# Mutating a nanobody against acylphosphatase-2

The target is acylphosphatase-2 from Tetrapoda: MSALTKASGSLKSVDYEVFGRVQGVCFRMYTEEEARKLGVVGWVKNTSQGTVTGQVQGPEDKVNAMKSWLSKVGSPSSRIDRTKFSNEKEISKLDFSGFSTRY

The starting nanobody, numbered sequentially along its chain, is: DVQLVESGGGLVHPGGSLRLSCAASGRTFGIPLMGWFRQAPGKDREFVAAIVLSSGTTYYADSVQGRFTISRDNDKNSVYLQMNSLKPEDTAVYYCAARQVYEYGGEYYSKEYWGRGTQVTVSS

Modelled complex:
């Protein structure tokens, strides 16, 4: 039973962009910590447009939890005005070994 | 459309305790996050504590970790901040905040609501 549950989990990939007062509020640091807690991989980056963008990959239930965090919670000092998800798809393998901040 | 009313502020000696309350009313659907911020005279508003209402997950500023505890009562649409071992540096107006989130057109939008604040003064 446990081996089938582990083997049968589907992997998902999603891109995200978070709009609002999301730079200068430790958003990337909290994103890395939440990703680590959930066991998802990917990356997070500040954009020149003042947003935070990135990619999340992992088991579907964990990716859904991360999407919820990115849209509803964020870093404590942030103001999230809008979160957009794109390129959501099933994948056969993870493209990253961990979760990292990009510059 | 969401009204937040804080209470429980006051004057207390260093080392003392206070418990702040915040009640949300109005159109309170879709509020996943509530919390507290504070602003001392001449300083920027700063984060204190927050709680995710569905899970009970909490977040604290480093300066209050171990001394303050945020909690919730979802039946009353309320959050509380228990403040122990208070210091003069905790003197500020404390504001309750709530984040309301809704989905439209496949995207997530949010709006923040703020209370009027309650004064906390820690002084001998």
């Amino acid at each position: 039973m446990s081996a089938l549950t582990k083997a049968s989990g589907s992997l998902k990939s999603v891109d995200y962009e978070v709009f609002g007062r999301v730079q200068g509020v430790c958003f990337r640091m909290y994103t890395e910590e939440e990703a680590r807690k959930l066991g998802v991989v990917g990356w997070v980056k500040n954009t020149s447009q003042g947003t935070v963008t990135g990619q999340v990959q992992g088991p579907e239930d964990k990716v859904n939890a991360m999407k919820s965090w990115l849209s509803k919670v964020g870093s404590p000092s942030s103001r999230i005005d809008r979160t957009k998800f794109s390129n959501e798809k099933e994948i056969s393998k993870l493209d990253f070994s961990g979760f990292s901040t990009r510059y | 459309d969401v009204q937040l009313v804080e209470s429980g502020g006051g004057l207390v000696h260093p080392g003392g305790s206070l418990r702040l309350s915040c009640a949300a009313s109005g159109r309170t659907f879709g509020i996943p996050l509530m919390g507290w911020f504070r602003q001392a005279p001449g300083k920027d508003r700063e984060f204190v504590a927050a709680i995710v209402l569905s899970s009970g997950t909490t977040y604290y500023a480093d300066s209050v970790q171990g001394r303050f505890t945020i909690s919730r009562d979802n039946d009353k649409n309320s959050v509380y901040l228990q403040m122990n071992s208070l210091k003069p540096e905790d003197t500020a107006v404390y504001y309750c905040a709530a984040r309301q989130v809704y989905e439209y057109g496949g995207e997530y939008y949010s709006k923040e609501y703020w209370g009027r604040g309650t004064q906390v003064t820690v002084s001998s």

All structures and outcomes here are computed predictions, and none has been checked by experiment.

## Step 1. Position 99

What happens when the binder's CDR3 loop is mutated from R to E at position 99?

Result: The mutation is predicted to be damaging, so the starting design remains the reference, the best design so far. Binder R99 hydrogen-bonds to the backbone of target V73 and S78, whereas the E99 variant cannot be placed reliably. Arginine can donate hydrogen bonds to backbone carbonyls and a charged glutamate cannot, which probably contributes to the loss.

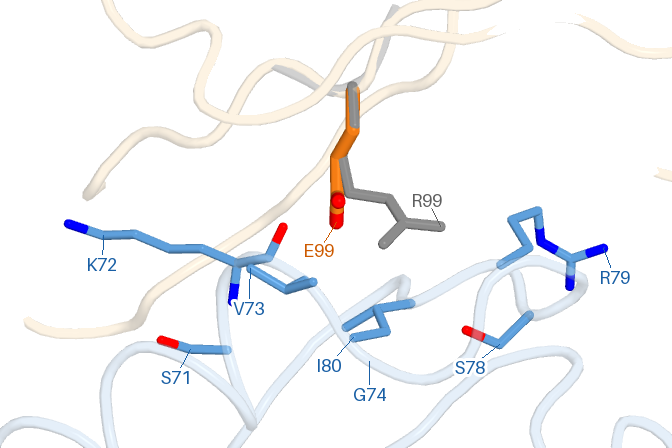
R (gray) to E (orange) at position 99, overlaid on the reference pose, with target residues including V73 and S78 in blue. Each close-up shows one of several predicted models, with close polar atoms joined by dashes; the discussion ignores those that don't recur across predictions.

## Step 2. Position 99

How does an aromatic side chain fare here, with R to Y at position 99?

Result: This variant is expected to be a weaker binder, and R99 stays. No dependable binding arrangement replaces the one in which arginine reaches target V73 and S78. Tyrosine can donate a hydrogen bond, but its rigid ring may be unable to bring the hydroxyl to the same backbone atoms.

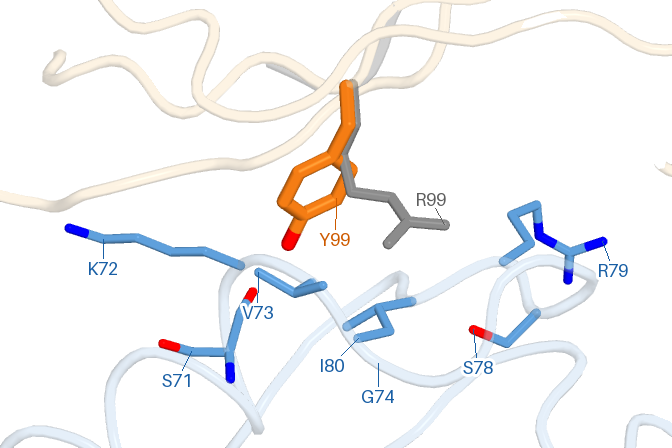
R to Y at position 99, overlaid on the reference pose beside target V73, S78 and I80.

## Step 3. Positions 59 and 99

What follows from combining Y to H at position 59, in CDR2, with R to L at position 99?

Result: The modelled interface deteriorates, and neither mutation is kept. In the reference, binder Y59 hydrogen-bonds to target W69 and rests against V73; the variant's contacts are uncertain. Leucine's side chain cannot reproduce the hydrogen bonds of binder R99, which is a plausible cause, but its effect cannot be separated from that of the histidine.

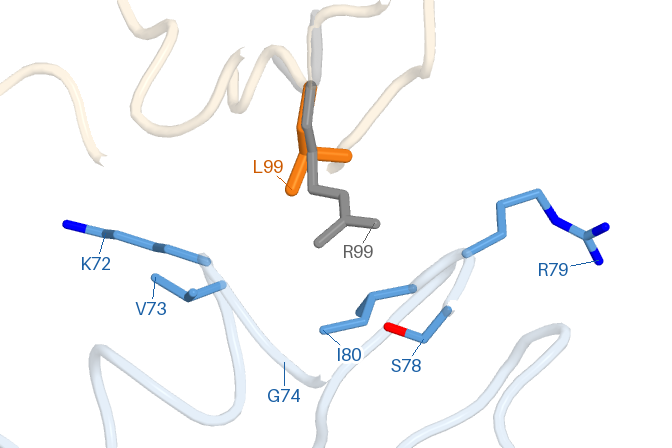
R to L at position 99, superimposed on the reference pose near target V73, S78 and I80.

## Step 4. Position 108

What is the effect of trading a CDR3 ring for a positive charge, Y to R at position 108?

Result: Weaker binding is predicted, and the reference is unchanged. Binder Y108 lies against target S71 and F85, bridging a helix and a strand, while its backbone pairs with target T83. With arginine, the binder has no well-defined placement. A flexible, charged chain is probably a poor substitute for the broad face of the ring.

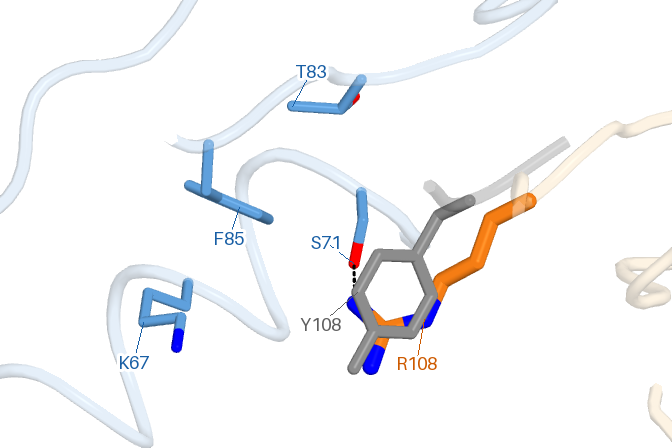
Y to R at position 108, with target K67, S71, T83 and F85.

## Step 5. Position 110

Further along CDR3, what does S to D at position 110 do?

Result: It is predicted to be damaging and is dropped. Binder S110 pairs its backbone with target D81 and also hydrogen-bonds to the backbone of I80. The aspartate variant gives no trustworthy contacts to compare. Its extra bulk may fit badly so close to the target strand, and repulsion from D81 could add to the cost.

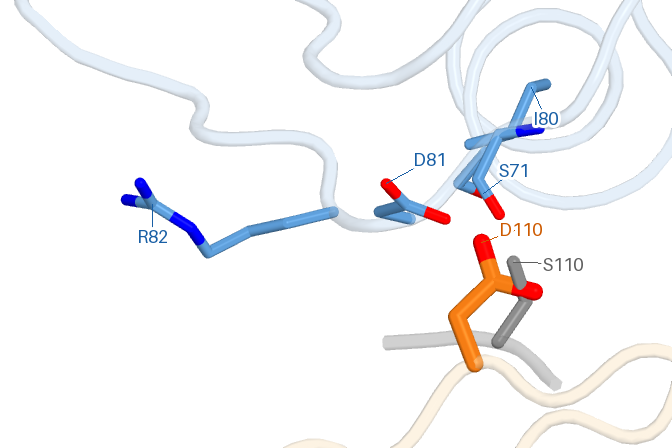
S to D at position 110, overlaid on the reference pose with target I80, D81 and R82.

## Step 6. Position 110

How does S to H at position 110 compare with the reference?

Result: The variant is expected to bind more weakly, so it is set aside. The hydrogen bonds to target I80 and D81 can no longer be assigned, because the complex is uncertain. Histidine carries no negative charge, which suggests that size is the problem it shares with aspartate.

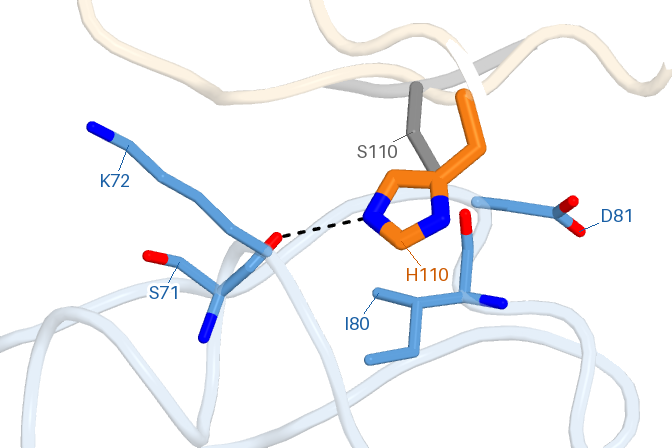
S to H at position 110, with target S71, K72, I80 and D81.

## Step 7. Position 106

What comes of adding a side chain in CDR3, with G to N at position 106?

Result: The mutation is predicted to be advantageous and enters the reference. Binder G106 has no persistent contact with the target, whereas N106 forms a backbone-to-backbone hydrogen bond with target F85. This extends the pairing already made with target D81 and T83. Asparagine is less flexible than glycine and may help hold the loop against the strand.

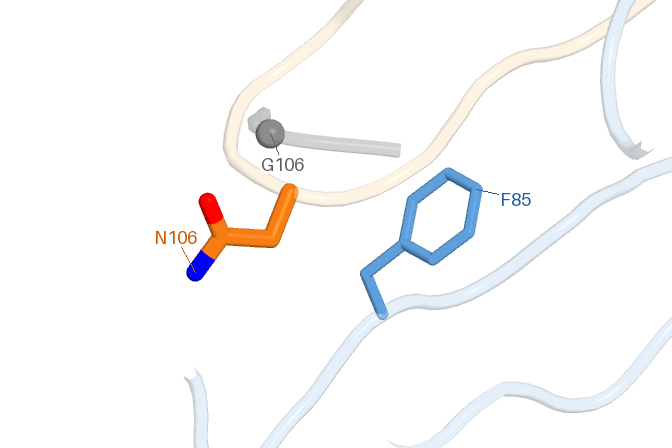
G to N at position 106, beside target F85.

## Step 8. Position 110

What happens when a hydroxyl is removed, with S to A at position 110?

Result: The modelled interface improves, and A110 is carried forward with N106. The hydrogen bond to the backbone of target I80 disappears, while the main-chain pairing with D81 survives. A small nonpolar group seems to suit this spot, perhaps because serine's hydrogen bond does not repay the cost of taking its hydroxyl out of water.

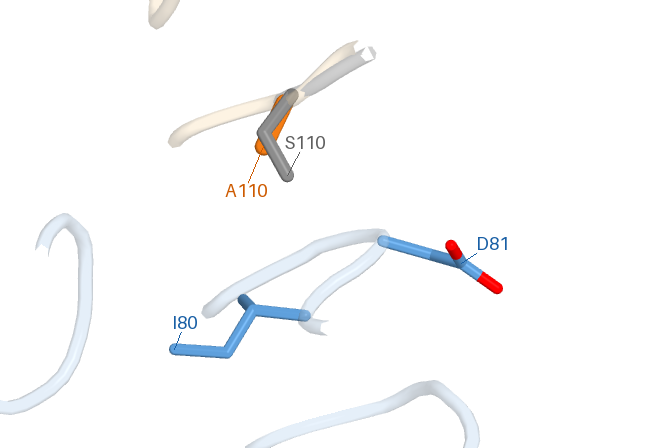
S to A at position 110, with target I80 and D81.

## Step 9. Position 101

How does the binder respond to a conservative CDR3 mutation, V to I at position 101?

Result: It is expected to be a much weaker binder, and V101 is retained. Valine sits against K72 on the target helix, but the isoleucine variant finds no convincing position on the target. One added methylene group may be too much for a close fit, although the contacts alone do not explain so large a loss.

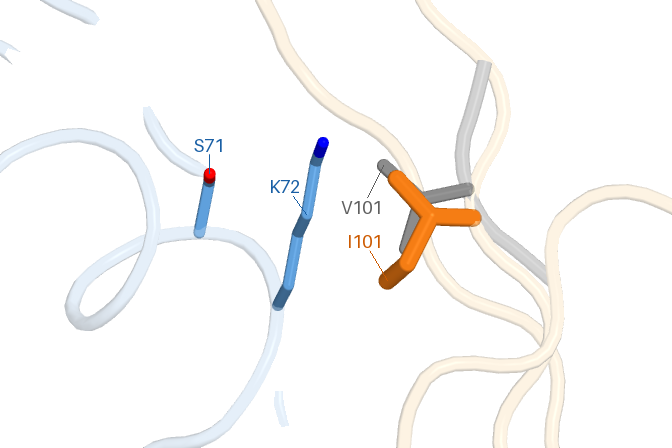
V to I at position 101, with target S71 and K72.

## Step 10. Position 110

What does a long, basic side chain do, with A to K at position 110?

Result: The mutation is predicted to be severely damaging, so alanine stays. Binder A110 pairs with the backbone of target D81, and with lysine the binding geometry becomes unreliable. Any attraction to the acidic D81 appears insufficient. Together with aspartate and histidine, lysine points to a site with room for only a small residue.

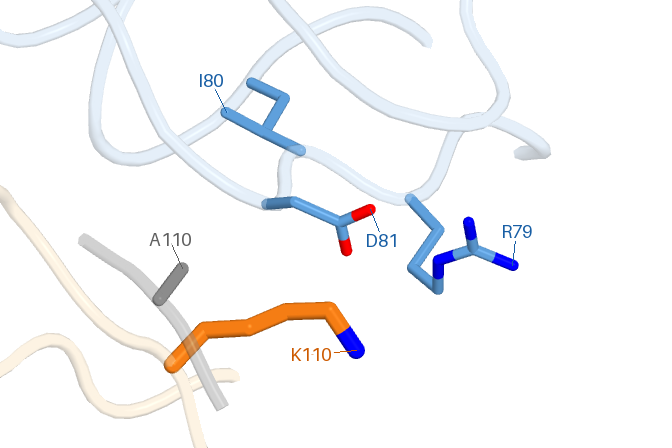
A to K at position 110, with target R79, I80 and D81.

## Step 11. Position 99

What if a side chain is removed altogether, with R to G at position 99?

Result: The modelled interface deteriorates sharply, and the reference stands. In that design, binder R99 hydrogen-bonds to the backbone of target K72, V73 and S78 and leans on I80. Glycine has no side chain to do either job, and the variant's placement is unresolved. Added loop flexibility may compound the loss.

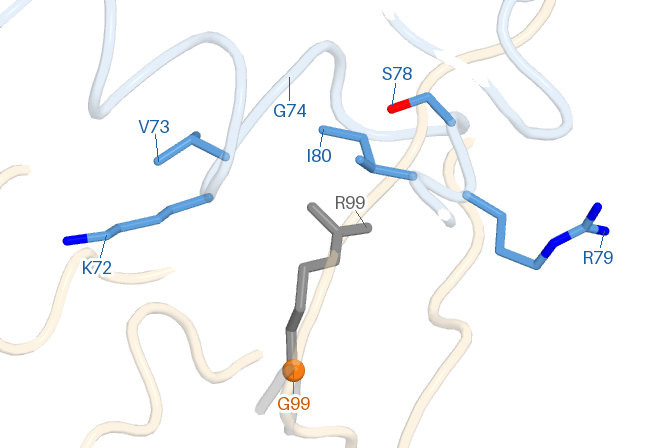
R to G at position 99, laid over the reference pose with target K72, V73, S78 and I80.

## Step 12. Position 108

How does an aliphatic residue compare with an aromatic one, with Y to L at position 108?

Result: Much weaker binding is expected, and Y108 remains. Tyrosine's contacts with target S71, T83 and F85 give way to a poorly determined complex. Since both arginine and leucine fall short, the ring's reach and flat shape probably matter, and hydrophobicity alone seems insufficient.

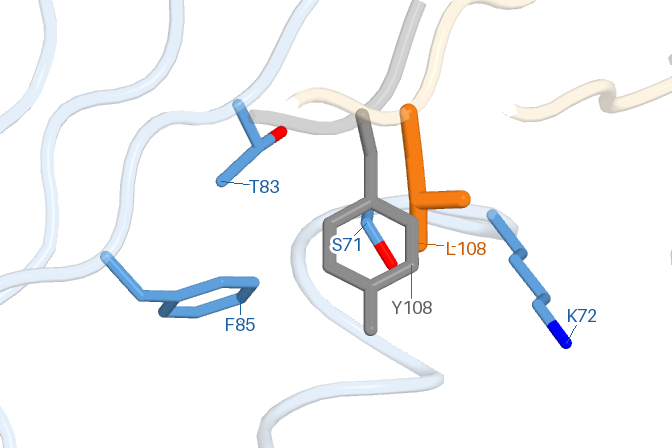
Y to L at position 108, with target S71, K72, T83 and F85.

## Step 13. Position 32

In CDR1, what is the consequence of P to M at position 32?

Result: This is predicted to be highly damaging and is not adopted. Binder P32 touches target K72, as binder V101 does, while the methionine variant cannot be positioned with confidence. Proline is compact and restricts its own backbone, so methionine could either crowd the contact or loosen CDR1.

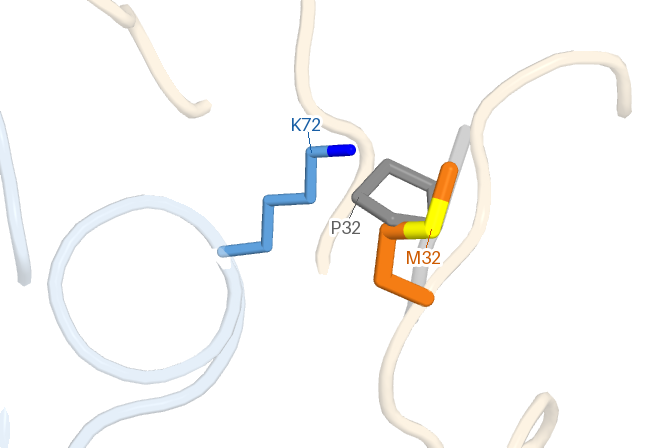
P to M at position 32, beside target K72.

## Step 14. Position 99

What does a short, branched side chain do, with R to V at position 99?

Result: The variant is expected to be a far weaker binder, leaving R99 in place. No credible complex emerges with valine, whose side chain cannot hydrogen-bond to target K72, V73 or S78 and may be too short to reach I80. Glutamate, tyrosine, leucine, glycine and valine all lack arginine's combination of length and a positively charged donor group, a likely common explanation.

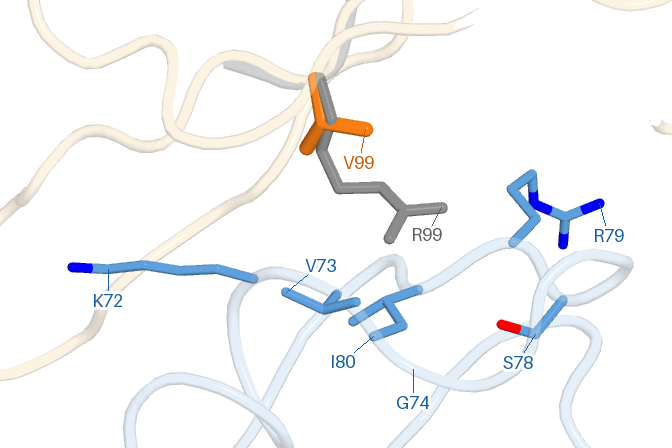
R to V at position 99, superimposed on the reference pose with target K72, V73, S78 and I80.

## Step 15. Position 106

How does the design fare with N to W at position 106?

Result: The modelled interface deteriorates greatly, and N106 is kept. In the current reference, this asparagine hydrogen-bonds to the backbone of target F85 through both its main chain and its side chain. Tryptophan leaves the binding mode in doubt. Its bulky ring probably cannot mimic the small amide and may disturb the strand pairing.

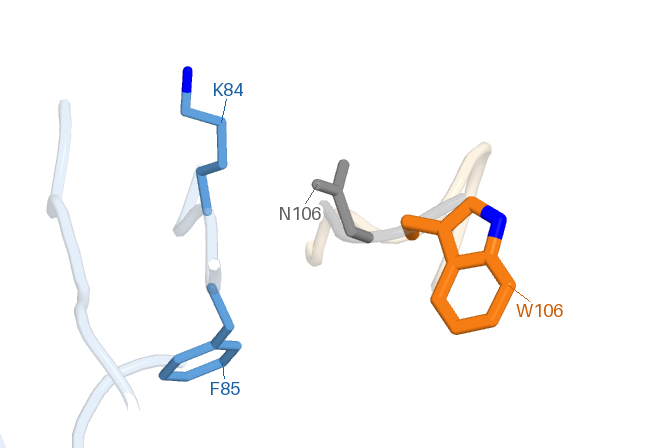
N to W at position 106, with target K84 and F85.

## Step 16. Position 107

What happens when a CDR3 charge is neutralized, with E to Q at position 107?

Result: The mutation is predicted to be tolerated, with essentially no change, so the reference keeps E107. Glutamate forms a salt bridge with target R82 and lies against K84. Glutamine hydrogen-bonds to R82 and touches both residues. The negative charge therefore seems dispensable, even beside these basic side chains.

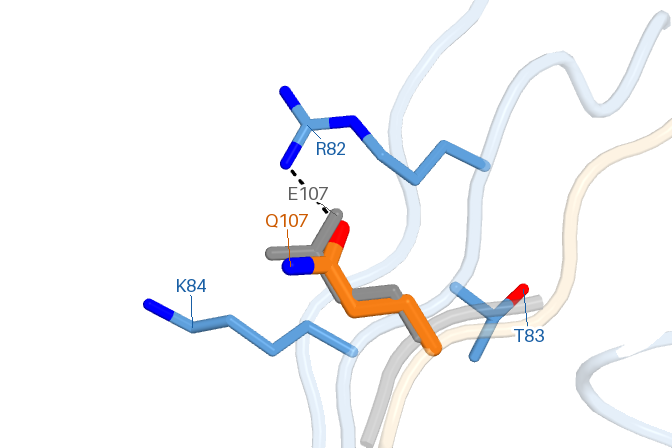
E to Q at position 107, with target R82, T83 and K84.

## Step 17. Position 107

What about a shorter neutral residue, with E to T at position 107?

Result: This variant is expected to be a stronger binder and becomes the reference. Binder T107 rests against target R82, giving up the salt bridge and the K84 contact, while binder A110 gains a contact with target I80. Threonine's beta-branched side chain favors an extended backbone, which may seat this whole stretch of CDR3 better along the target strand.

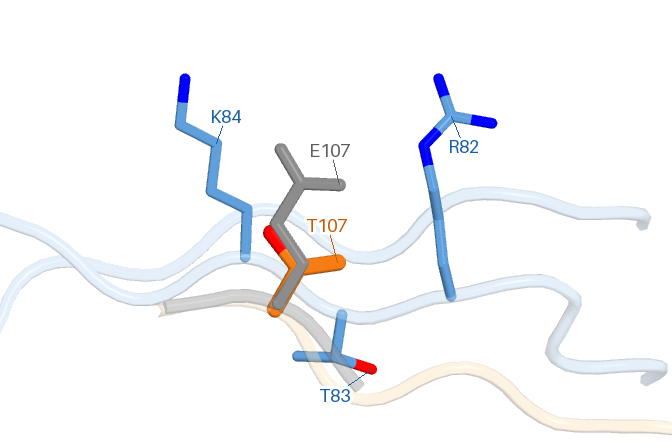
E to T at position 107, with target R82, T83 and K84.

## Step 18. Positions 59 and 112

What is the joint effect of Y to M at position 59, in CDR2, and E to D at position 112, in CDR3?

Result: The pair is predicted to be advantageous, and both mutations join the reference. By this stage, binder Y59 contacts target V73 without its earlier hydrogen bond to W69, and M59 preserves the V73 contact. Binder E112 lies against target R79, which the shorter D112 only grazes. Flexible, nonpolar methionine may suit the valine surface, but the contacts do not clearly explain the gain, and neither mutation can be credited alone.

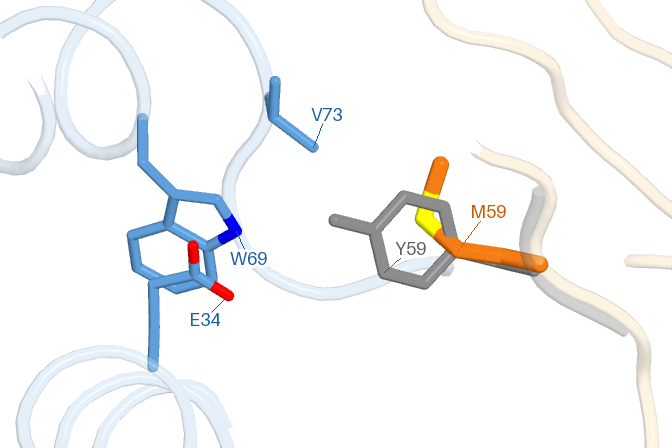
Y to M at position 59, with target E34, W69 and V73.

## Step 19. Position 107

In this background, what does T to Q at position 107 do?

Result: The modelled interface deteriorates, so T107 stays. Threonine simply touches target R82, whereas glutamine adds a hydrogen bond to it and a contact with K84. Extra contacts thus need not mean stronger predicted binding. The outcome agrees with steps 16 and 17, and with the inference that backbone preference matters more here than polar bonding.

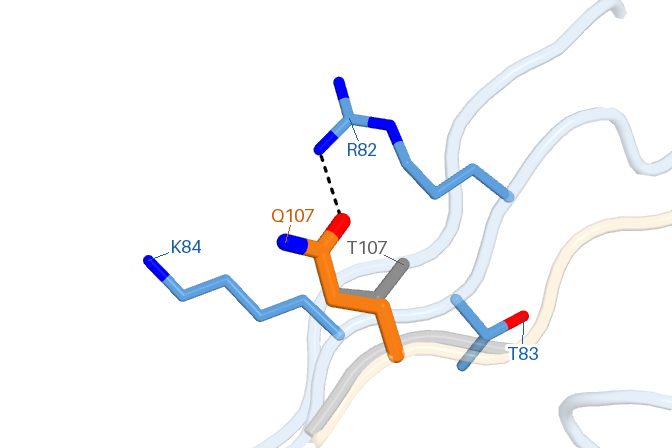
T to Q at position 107, with target R82, T83 and K84.

## The final design

The best design overall is the reference from step 18: DVQLVESGGGLVHPGGSLRLSCAASGRTFGIPLMGWFRQAPGKDREFVAAIVLSSGTTMYADSVQGRFTISRDNDKNSVYLQMNSLKPEDTAVYYCAARQVYEYGNTYYAKDYWGRGTQVTVSS

It carries Y to M at position 59, G to N at position 106, E to T at position 107, S to A at position 110 and E to D at position 112. It is expected to be a much stronger binder than the starting nanobody, and its interface is modelled with confidence.

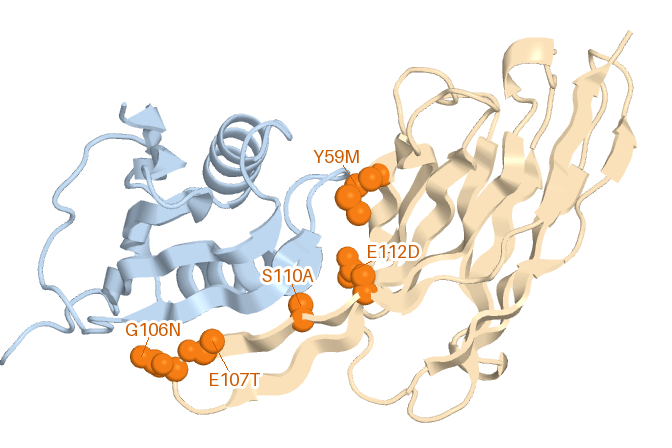
The whole final complex, with the target in pale blue, the binder in pale orange and the side chains that differ from the start as orange spheres.

## What this target wants from a binder

The predictions favor a CDR3 that runs along the target strand, with the backbones of binder positions 106, 108 and 110 paired to target F85, T83 and D81, respectively. The preferred side chains are a small amide at 106, a beta-branched threonine at 107, a tyrosine ring at 108 against target S71 and F85, and a small nonpolar alanine at 110 against target I80. Binder Y109 joins T107 in contacting target R82.

Around the target helix and its following loop, the predictions favor arginine at binder position 99 to reach the backbone of target V73 and S78. Compact binder residues P32 and V101 meet target K72. Hydrophobic binder residues L33 and M59 cover target V73, and framework F47 meets target P76, although no step isolates their contributions.

The mutations to avoid, on these predictions, are those that replace R99, remove the ring at 108, or put bulkier side chains at binder positions 32, 101, 106 or 110. Preserving every polar contact appears less important than fit, since the favored design gives up both the hydroxyl at 110 and the salt bridge at 107.